Target, an HTH MarR-type domain-containing protein: MNENLNNGYAICPNSWIFDKKLSVEDLRLLLYLASNPSGDILELSKLFSLANSTTSKRLTKLKKLGYIEKIKGVFQISGGEL

Starting antibody Fv: VH: DVQLQESGPGLVKPSQSLSLTCSVTGYSITSGSAWNWIRQFPGNKLEWMGYIFYDGETDYNPSLKNRVSITRDTSKNQFFLKLNSVTAEDTARYYCTRFYKGITYWGQGTLVTVSA VL: DIVMTQSQKFMSTSVGDRVSITCKASQNVYRHVAWYQQKPGQSPKLLIYSASTRHTGVPDRFTGSGSGTDFTLTINNMKSEDLADYFCQQYDDAPDTFGAGTKLELK

In silico complex, binder last:
């Protein structure tokens, strides 16, 4: 099943693990987006059991700080992070 | 390199709206970054007013949320501040800025005086 | 809102001194702090971002330190052109907020 390998794990740079600028919740969202770019606030909120406003605020912060970018409605990891 | 230049009326009457333009050269406002308005009061206090992102998303300082709007014209590479219902307390030097990953590029600022 | 407190409004100093300007955040802002220099009639100039990263062209006598809630800008070998206002800023959580500033003056 190809989908199990795509959904079974995430790979992150060590720089994220030791990044004192990231909360645990930020890191979880970054890990998901690294393999699963998404513009679907409802889906992301459901996956992490968050209110939509909390998810949106976190995405906006990460975008402002340069960890992610929004291209054609989809959030993805900024070039050079991975 | 990136340059930001504020323009607009230097004198506004109380209860009217303040409207400013930021003209950006050397970088497209749709290519990245957050595009902010920051003001500095007499006595040097700085206040972030809000931004418009490269993708058009906006956020505003809650203290100003009902009076402030930020818009853009991407074909002219400009973004705008509108502040409604001004009073003398809105007299300040208004800066437009570009923010990216902790680095802020400032315009020269333009003084706006609110006086009858 | 996150309050950024610069407890010293004025600091008297002499050319050649080592000067430390402090800034305290009301909550953890991680390392999302910038320092600016402003001289009369000029816009603020970025000195330090990410708490300790010097912006391009800033002399190495300017150093930033701290994380979490306590941050310091240090000027080694103070020069006359360093007499200015200095502001800290947090950009961790909106609204972005600034300290009230510290003015360096000759003694």

The site is rich in lysine. It includes a helical stretch of the target from K57 to L65, the following G66, the strand residues E69 and K70, and a loop from K20 to S23. In the starting antibody, heavy-chain D55 and E57 form salt bridges with target K63, while light-chain D93, D92 and D96 pair with target K57, K61 and K64, respectively. Heavy-chain F53 and F99 pack against the helix, and light-chain CDR-L1 meets the loop.

All structures and binding outcomes here are computed predictions, not experimental measurements. Residues are numbered sequentially along each chain, and each mutant is compared with the parent, the best design up to that point.

## Light-chain 91

Mutating Y to F at light-chain position 91, in CDR-L3, is predicted to be neutral. Either ring packs against target L65, so the hydroxyl appears dispensable for this hydrophobic contact. The parent keeps its tyrosine.

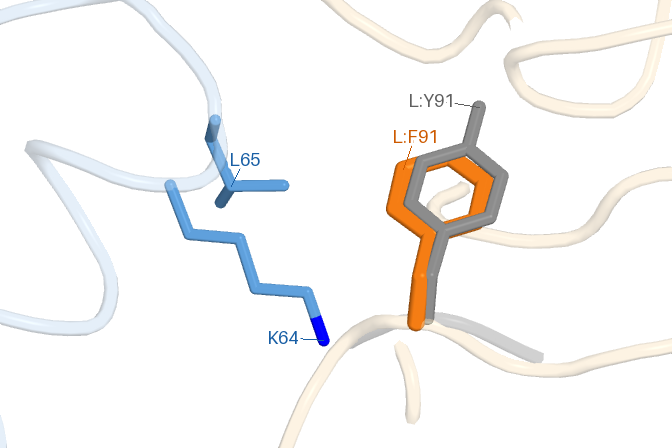
Y to F at light-chain 91 beside target K64 and L65, with the old side chain gray, the new one orange and target residues blue. Only one of the repeated predictions is pictured each time, with dashes for its possible hydrogen bonds; some don't hold up in repeat predictions, and the text doesn't count them.

## Light-chain 31

Changing R to A at light-chain position 31, in CDR-L1, is predicted to improve binding. The arginine lies against target K21, whereas the alanine contacts K20. Removing a positive charge from beside these lysines probably relieves repulsion. This mutant becomes the parent.

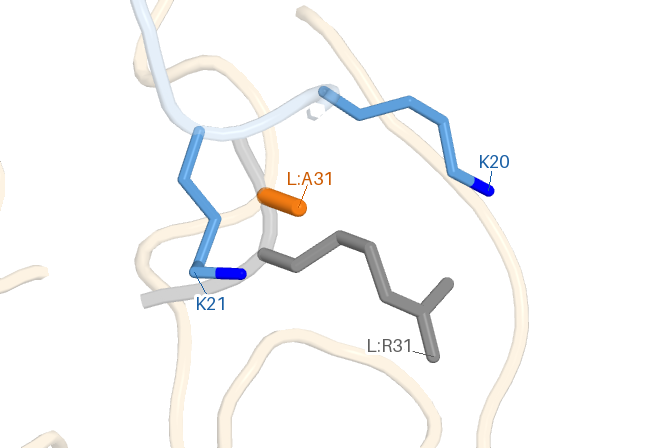
R to A at light-chain 31, with target K20 and K21.

## Heavy-chain 53 and 99

The heavy-chain mutations F to L at position 53 and F to W at position 99 are together predicted to be severely damaging. In the parent, F53 of CDR-H2 rests on target T60, K63 and K64, and F99 of CDR-H3 on K64. Flat rings suit the hydrocarbon stems of lysines, and a smaller or bulkier replacement may spoil the fit. The mutant cannot be placed reliably on the target, however, and neither mutation can be blamed individually. Both are discarded.

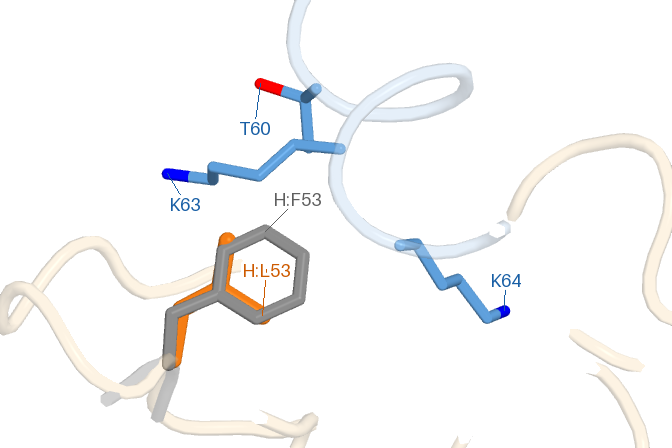
F to L at heavy-chain 53, overlaid on the parent's pose with target T60, K63 and K64.

## Light-chain 96

With D to S at light-chain position 96, predicted binding is sharply reduced. This CDR-L3 aspartate forms a salt bridge with target K64, which uncharged serine cannot reproduce. The mutant's binding mode becomes uncertain, suggesting that the charge pair anchors the complex. D96 stays.

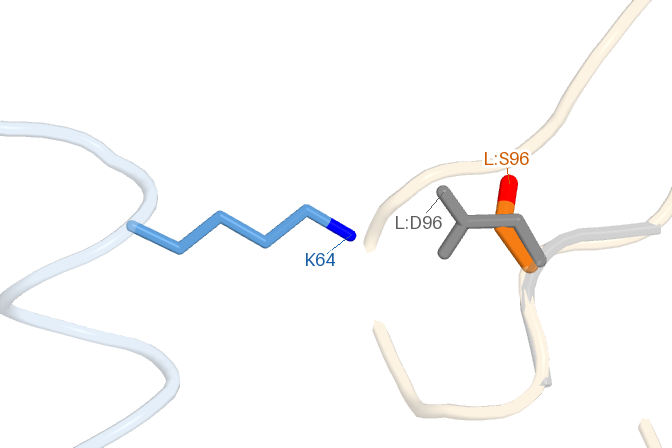
D to S at light-chain 96, overlaid on the parent's pose with target K64.

## Heavy-chain 101

A mutant with K to E at heavy-chain position 101 scores far below the parent and is set aside. The CDR-H3 lysine packs against target G66, while the glutamate version yields no dependable model of the complex. An acid might seem a natural match for so basic a target, and the G66 contact alone does not explain the loss.

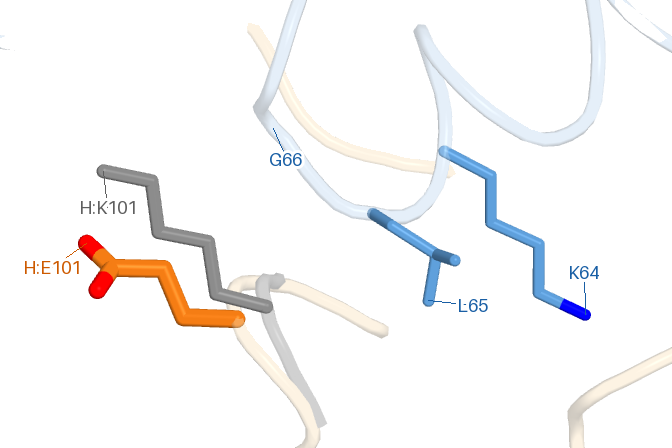
K to E at heavy-chain 101, overlaid on the parent's pose with target K64, L65 and G66.

## Light-chain 30

Substituting Y to R at light-chain position 30 is predicted to be strongly deleterious. The parent's tyrosine lies across target K21, L22 and S23, but with arginine no convincing arrangement emerges. A positive charge is plausibly unwelcome against this lysine-bearing loop. The parent is retained.

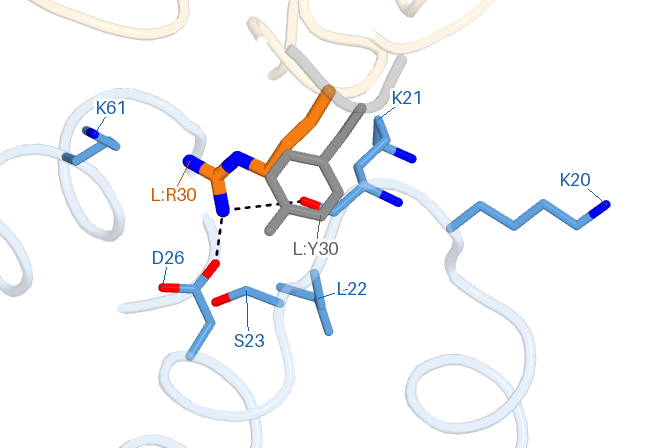
Y to R at light-chain 30, with target K20, K21, L22, S23, D26 and K61.

## Light-chain 30 and 32

Combining Y to M at light-chain position 30 with H to N at position 32 is predicted to be highly advantageous. Methionine covers target K21, L22 and S23 as tyrosine does, so an aromatic ring is not essential here. Asparagine preserves the histidine's packing on target K21 and its hydrogen bond to that residue's backbone, but gives up the contact with L65.

Nearby, light-chain A31 gains a backbone-to-backbone hydrogen bond with target K20, and light-chain S50 now touches K21. The slimmer, uncharged side chains may let the loops settle together, although their separate contributions are unknown. Both mutations pass into the new parent.

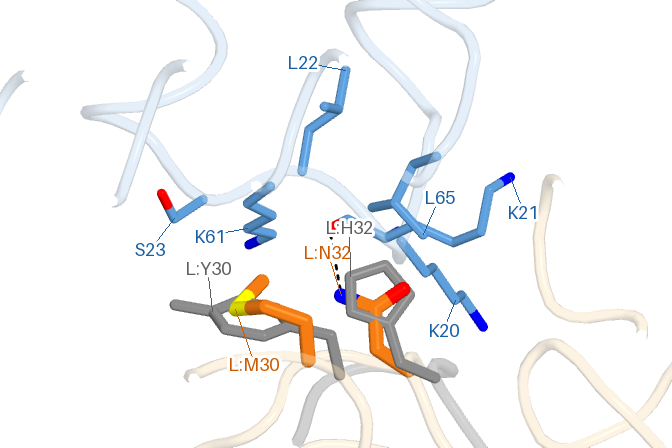
Y to M at light-chain 30 and H to N at 32, with target K20 to S23, K61 and L65.

## Heavy-chain 32

Introducing G to K at heavy-chain position 32, in CDR-H1, is predicted to be beneficial. Glycine makes no lasting contact, but lysine reaches target E69 and forms a salt bridge. Light-chain Y91 also gains a backbone hydrogen bond to target K64. Positive charge apparently helps where it has an acidic partner, even on a largely basic surface. The mutation is carried forward.

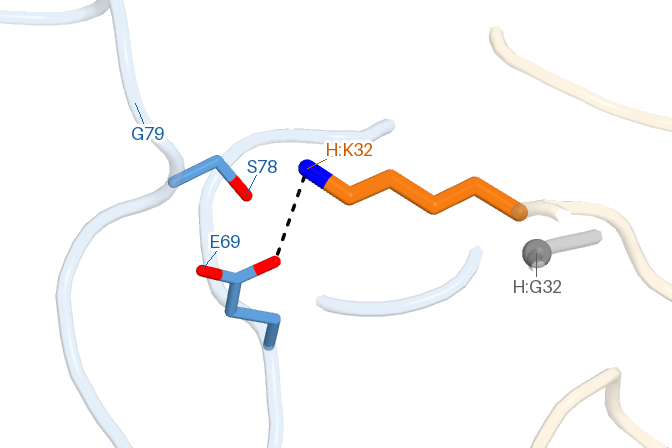
G to K at heavy-chain 32, with target E69, S78 and G79.

## Heavy-chain 54 and 55

Together, Y to H at heavy-chain position 54 and D to L at position 55 are predicted to impair binding. In CDR-H2, the tyrosine only grazes target K63, E69 and K70, and histidine makes no persistent contact. Leucine trades the aspartate's salt bridge with target K63 for a faint contact with K70, and light-chain S50 loses its contact with target K21. The missing charge pair is the likelier cause, though this mutant alone cannot establish that. Neither mutation is kept.

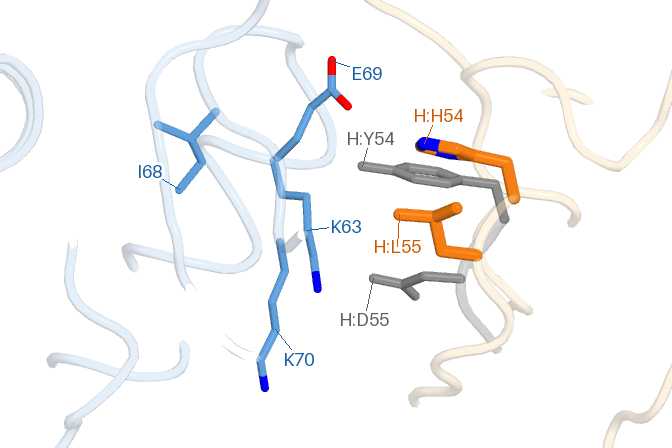
Y to H at heavy-chain 54 and D to L at 55, with target K63, I68, E69 and K70.

## Heavy-chain 57

Predicted binding is greatly reduced by E to L at heavy-chain position 57. In the parent, this CDR-H2 glutamate forms salt bridges with target K63 and K70. Leucine can balance neither charge, which probably explains why the mutant has no well-defined position on the target. E57 remains.

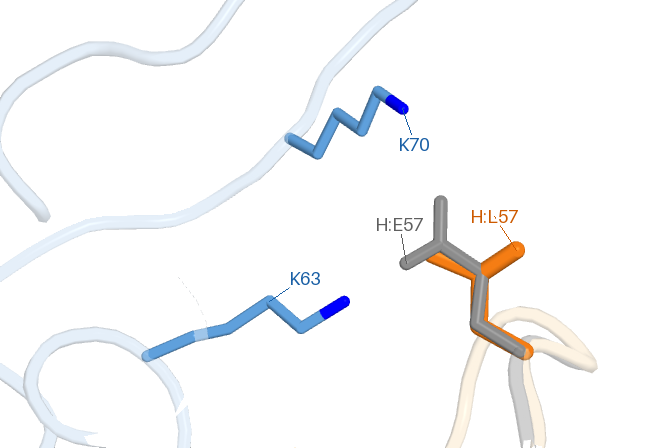
E to L at heavy-chain 57, overlaid on the parent's pose with target K63 and K70.

## Heavy-chain 34

The mutation A to V at heavy-chain position 34, in CDR-H1, is predicted to be tolerated. Alanine has no stable contact, while the larger valine reaches target K64. There seems to be room for the extra bulk, but the added packing brings no clear gain, so the parent stands.

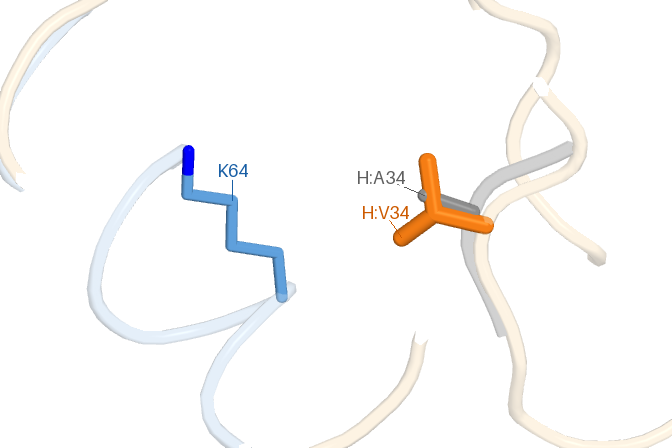
A to V at heavy-chain 34, with target K64.

## Heavy-chain 57 and light-chain 92

Pairing E to L at heavy-chain position 57 with D to N at light-chain position 92 gives a mutant that scores far below the parent. Leucine merely brushes target K63, losing the salt bridges to K63 and K70. Asparagine holds target K61 by a hydrogen bond instead of a salt bridge. Heavy-chain F99 also loses its packing on target L65, and light-chain A94 its backbone hydrogen bond to target K57. Since the leucine is already very costly alone, the asparagine's effect cannot be judged. Both are dropped.

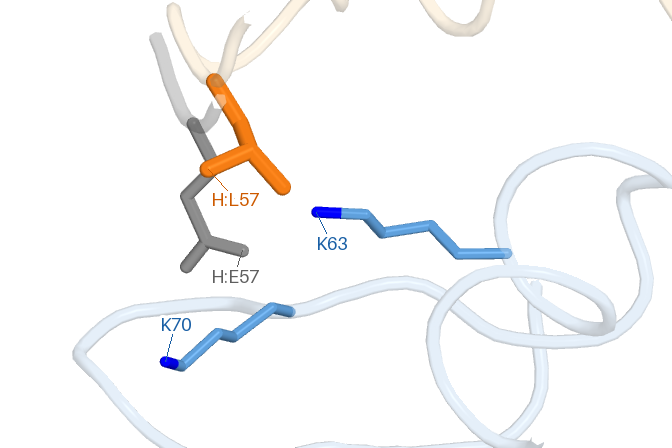
E to L at heavy-chain 57, with target K63 and K70.

## Heavy-chain 54

On its own, Y to H at heavy-chain position 54 leaves predicted binding essentially unchanged. The tyrosine's marginal contacts with target K63, E69 and K70 disappear. Heavy-chain Y100 gains packing on target K64, while light-chain Y91 loses its backbone hydrogen bond to that residue. This result points to D to L at heavy-chain 55 as the damaging part of the earlier pair. The parent is not replaced.

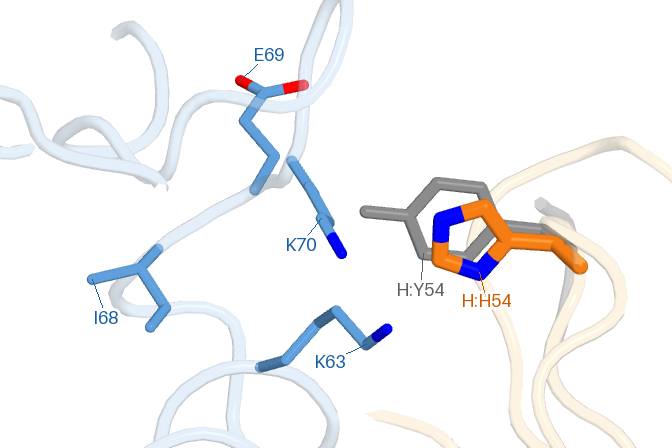
Y to H at heavy-chain 54, with target K63, I68, E69 and K70.

## Heavy-chain 32 and 101

Mutating K to L at both heavy-chain positions 32 and 101 is predicted to impair binding severely. In the parent, K32 pairs with target E69, and K101 packs on target G66 while its backbone hydrogen-bonds to that of K64. The mutant gives no trustworthy complex. Leucine cannot form the salt bridge, but position 101 is also sensitive to change, so the loss cannot be apportioned. Both lysines stay.

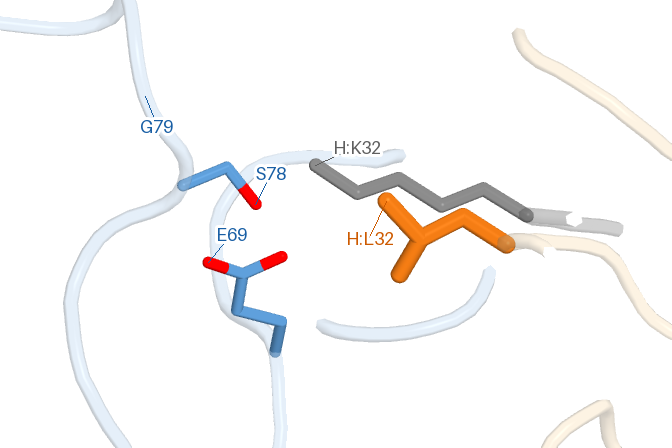
K to L at heavy-chain 32, overlaid on the parent's pose with target E69, S78 and G79.

## Heavy-chain 54 and light-chain 91

Y to F at heavy-chain position 54 with Y to M at light-chain position 91 is predicted to be deleterious. Phenylalanine retains only a glancing contact with target E69. Methionine scarcely meets target K64 and L65, where tyrosine provides a backbone hydrogen bond and packing, and heavy-chain K101 loses its backbone hydrogen bond to target K64. Earlier results at these positions suggest that losing the ring at 91 matters more, but neither mutation is tested alone. The pair is rejected.

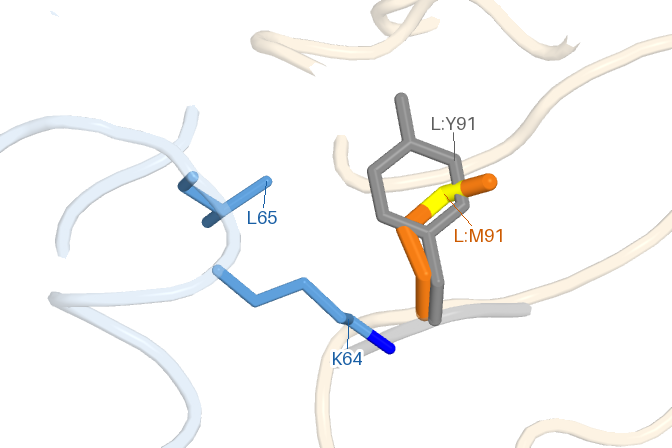
Y to M at light-chain 91, with target K64 and L65.

## What the target wants

The best design carries Y to M at light-chain 30, R to A at light-chain 31, H to N at light-chain 32 and G to K at heavy-chain 32. It scores far above the starting antibody, and its interface is modelled with confidence.

Final sequence: VH: DVQLQESGPGLVKPSQSLSLTCSVTGYSITSKSAWNWIRQFPGNKLEWMGYIFYDGETDYNPSLKNRVSITRDTSKNQFFLKLNSVTAEDTARYYCTRFYKGITYWGQGTLVTVSA VL: DIVMTQSQKFMSTSVGDRVSITCKASQNVMANVAWYQQKPGQSPKLLIYSASTRHTGVPDRFTGSGSGTDFTLTINNMKSEDLADYFCQQYDDAPDTFGAGTKLELK

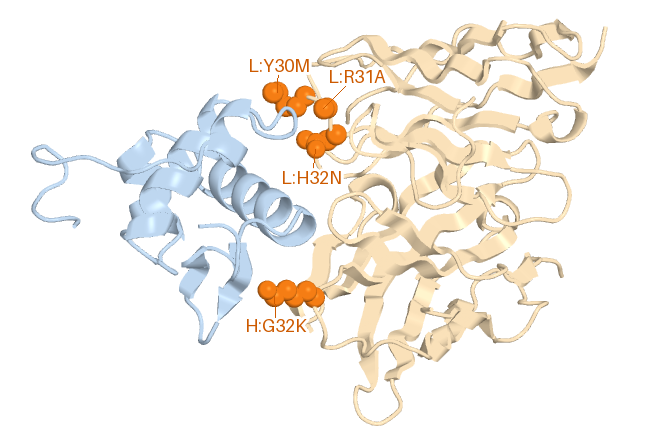
The final complex, with the target pale blue, the antibody pale orange and side chains that differ from the start as orange spheres.

The predictions favor acids facing the target's lysines, above all light-chain D96 against K64 and heavy-chain E57 against K63 and K70, and probably heavy-chain D55 against K63. Light-chain D92 and D93 extend this pattern to K61 and K57, though their individual importance is untested. Target E69 calls for the opposite charge, supplied by heavy-chain K32.

Around the helix, the models favor keeping heavy-chain F53, F99 and K101, with an aromatic ring, Y or F, at light-chain 91 against target L65. The target loop from K20 to S23 is best matched by uncharged light-chain M30, A31 and N32, which combine packing with hydrogen bonds to its backbone. Heavy-chain 34 and 54 allow some variation without predicted gain. The changes to avoid are arginine beside the target loop, neutral replacements for the anchoring acids, and glutamate at heavy-chain 101.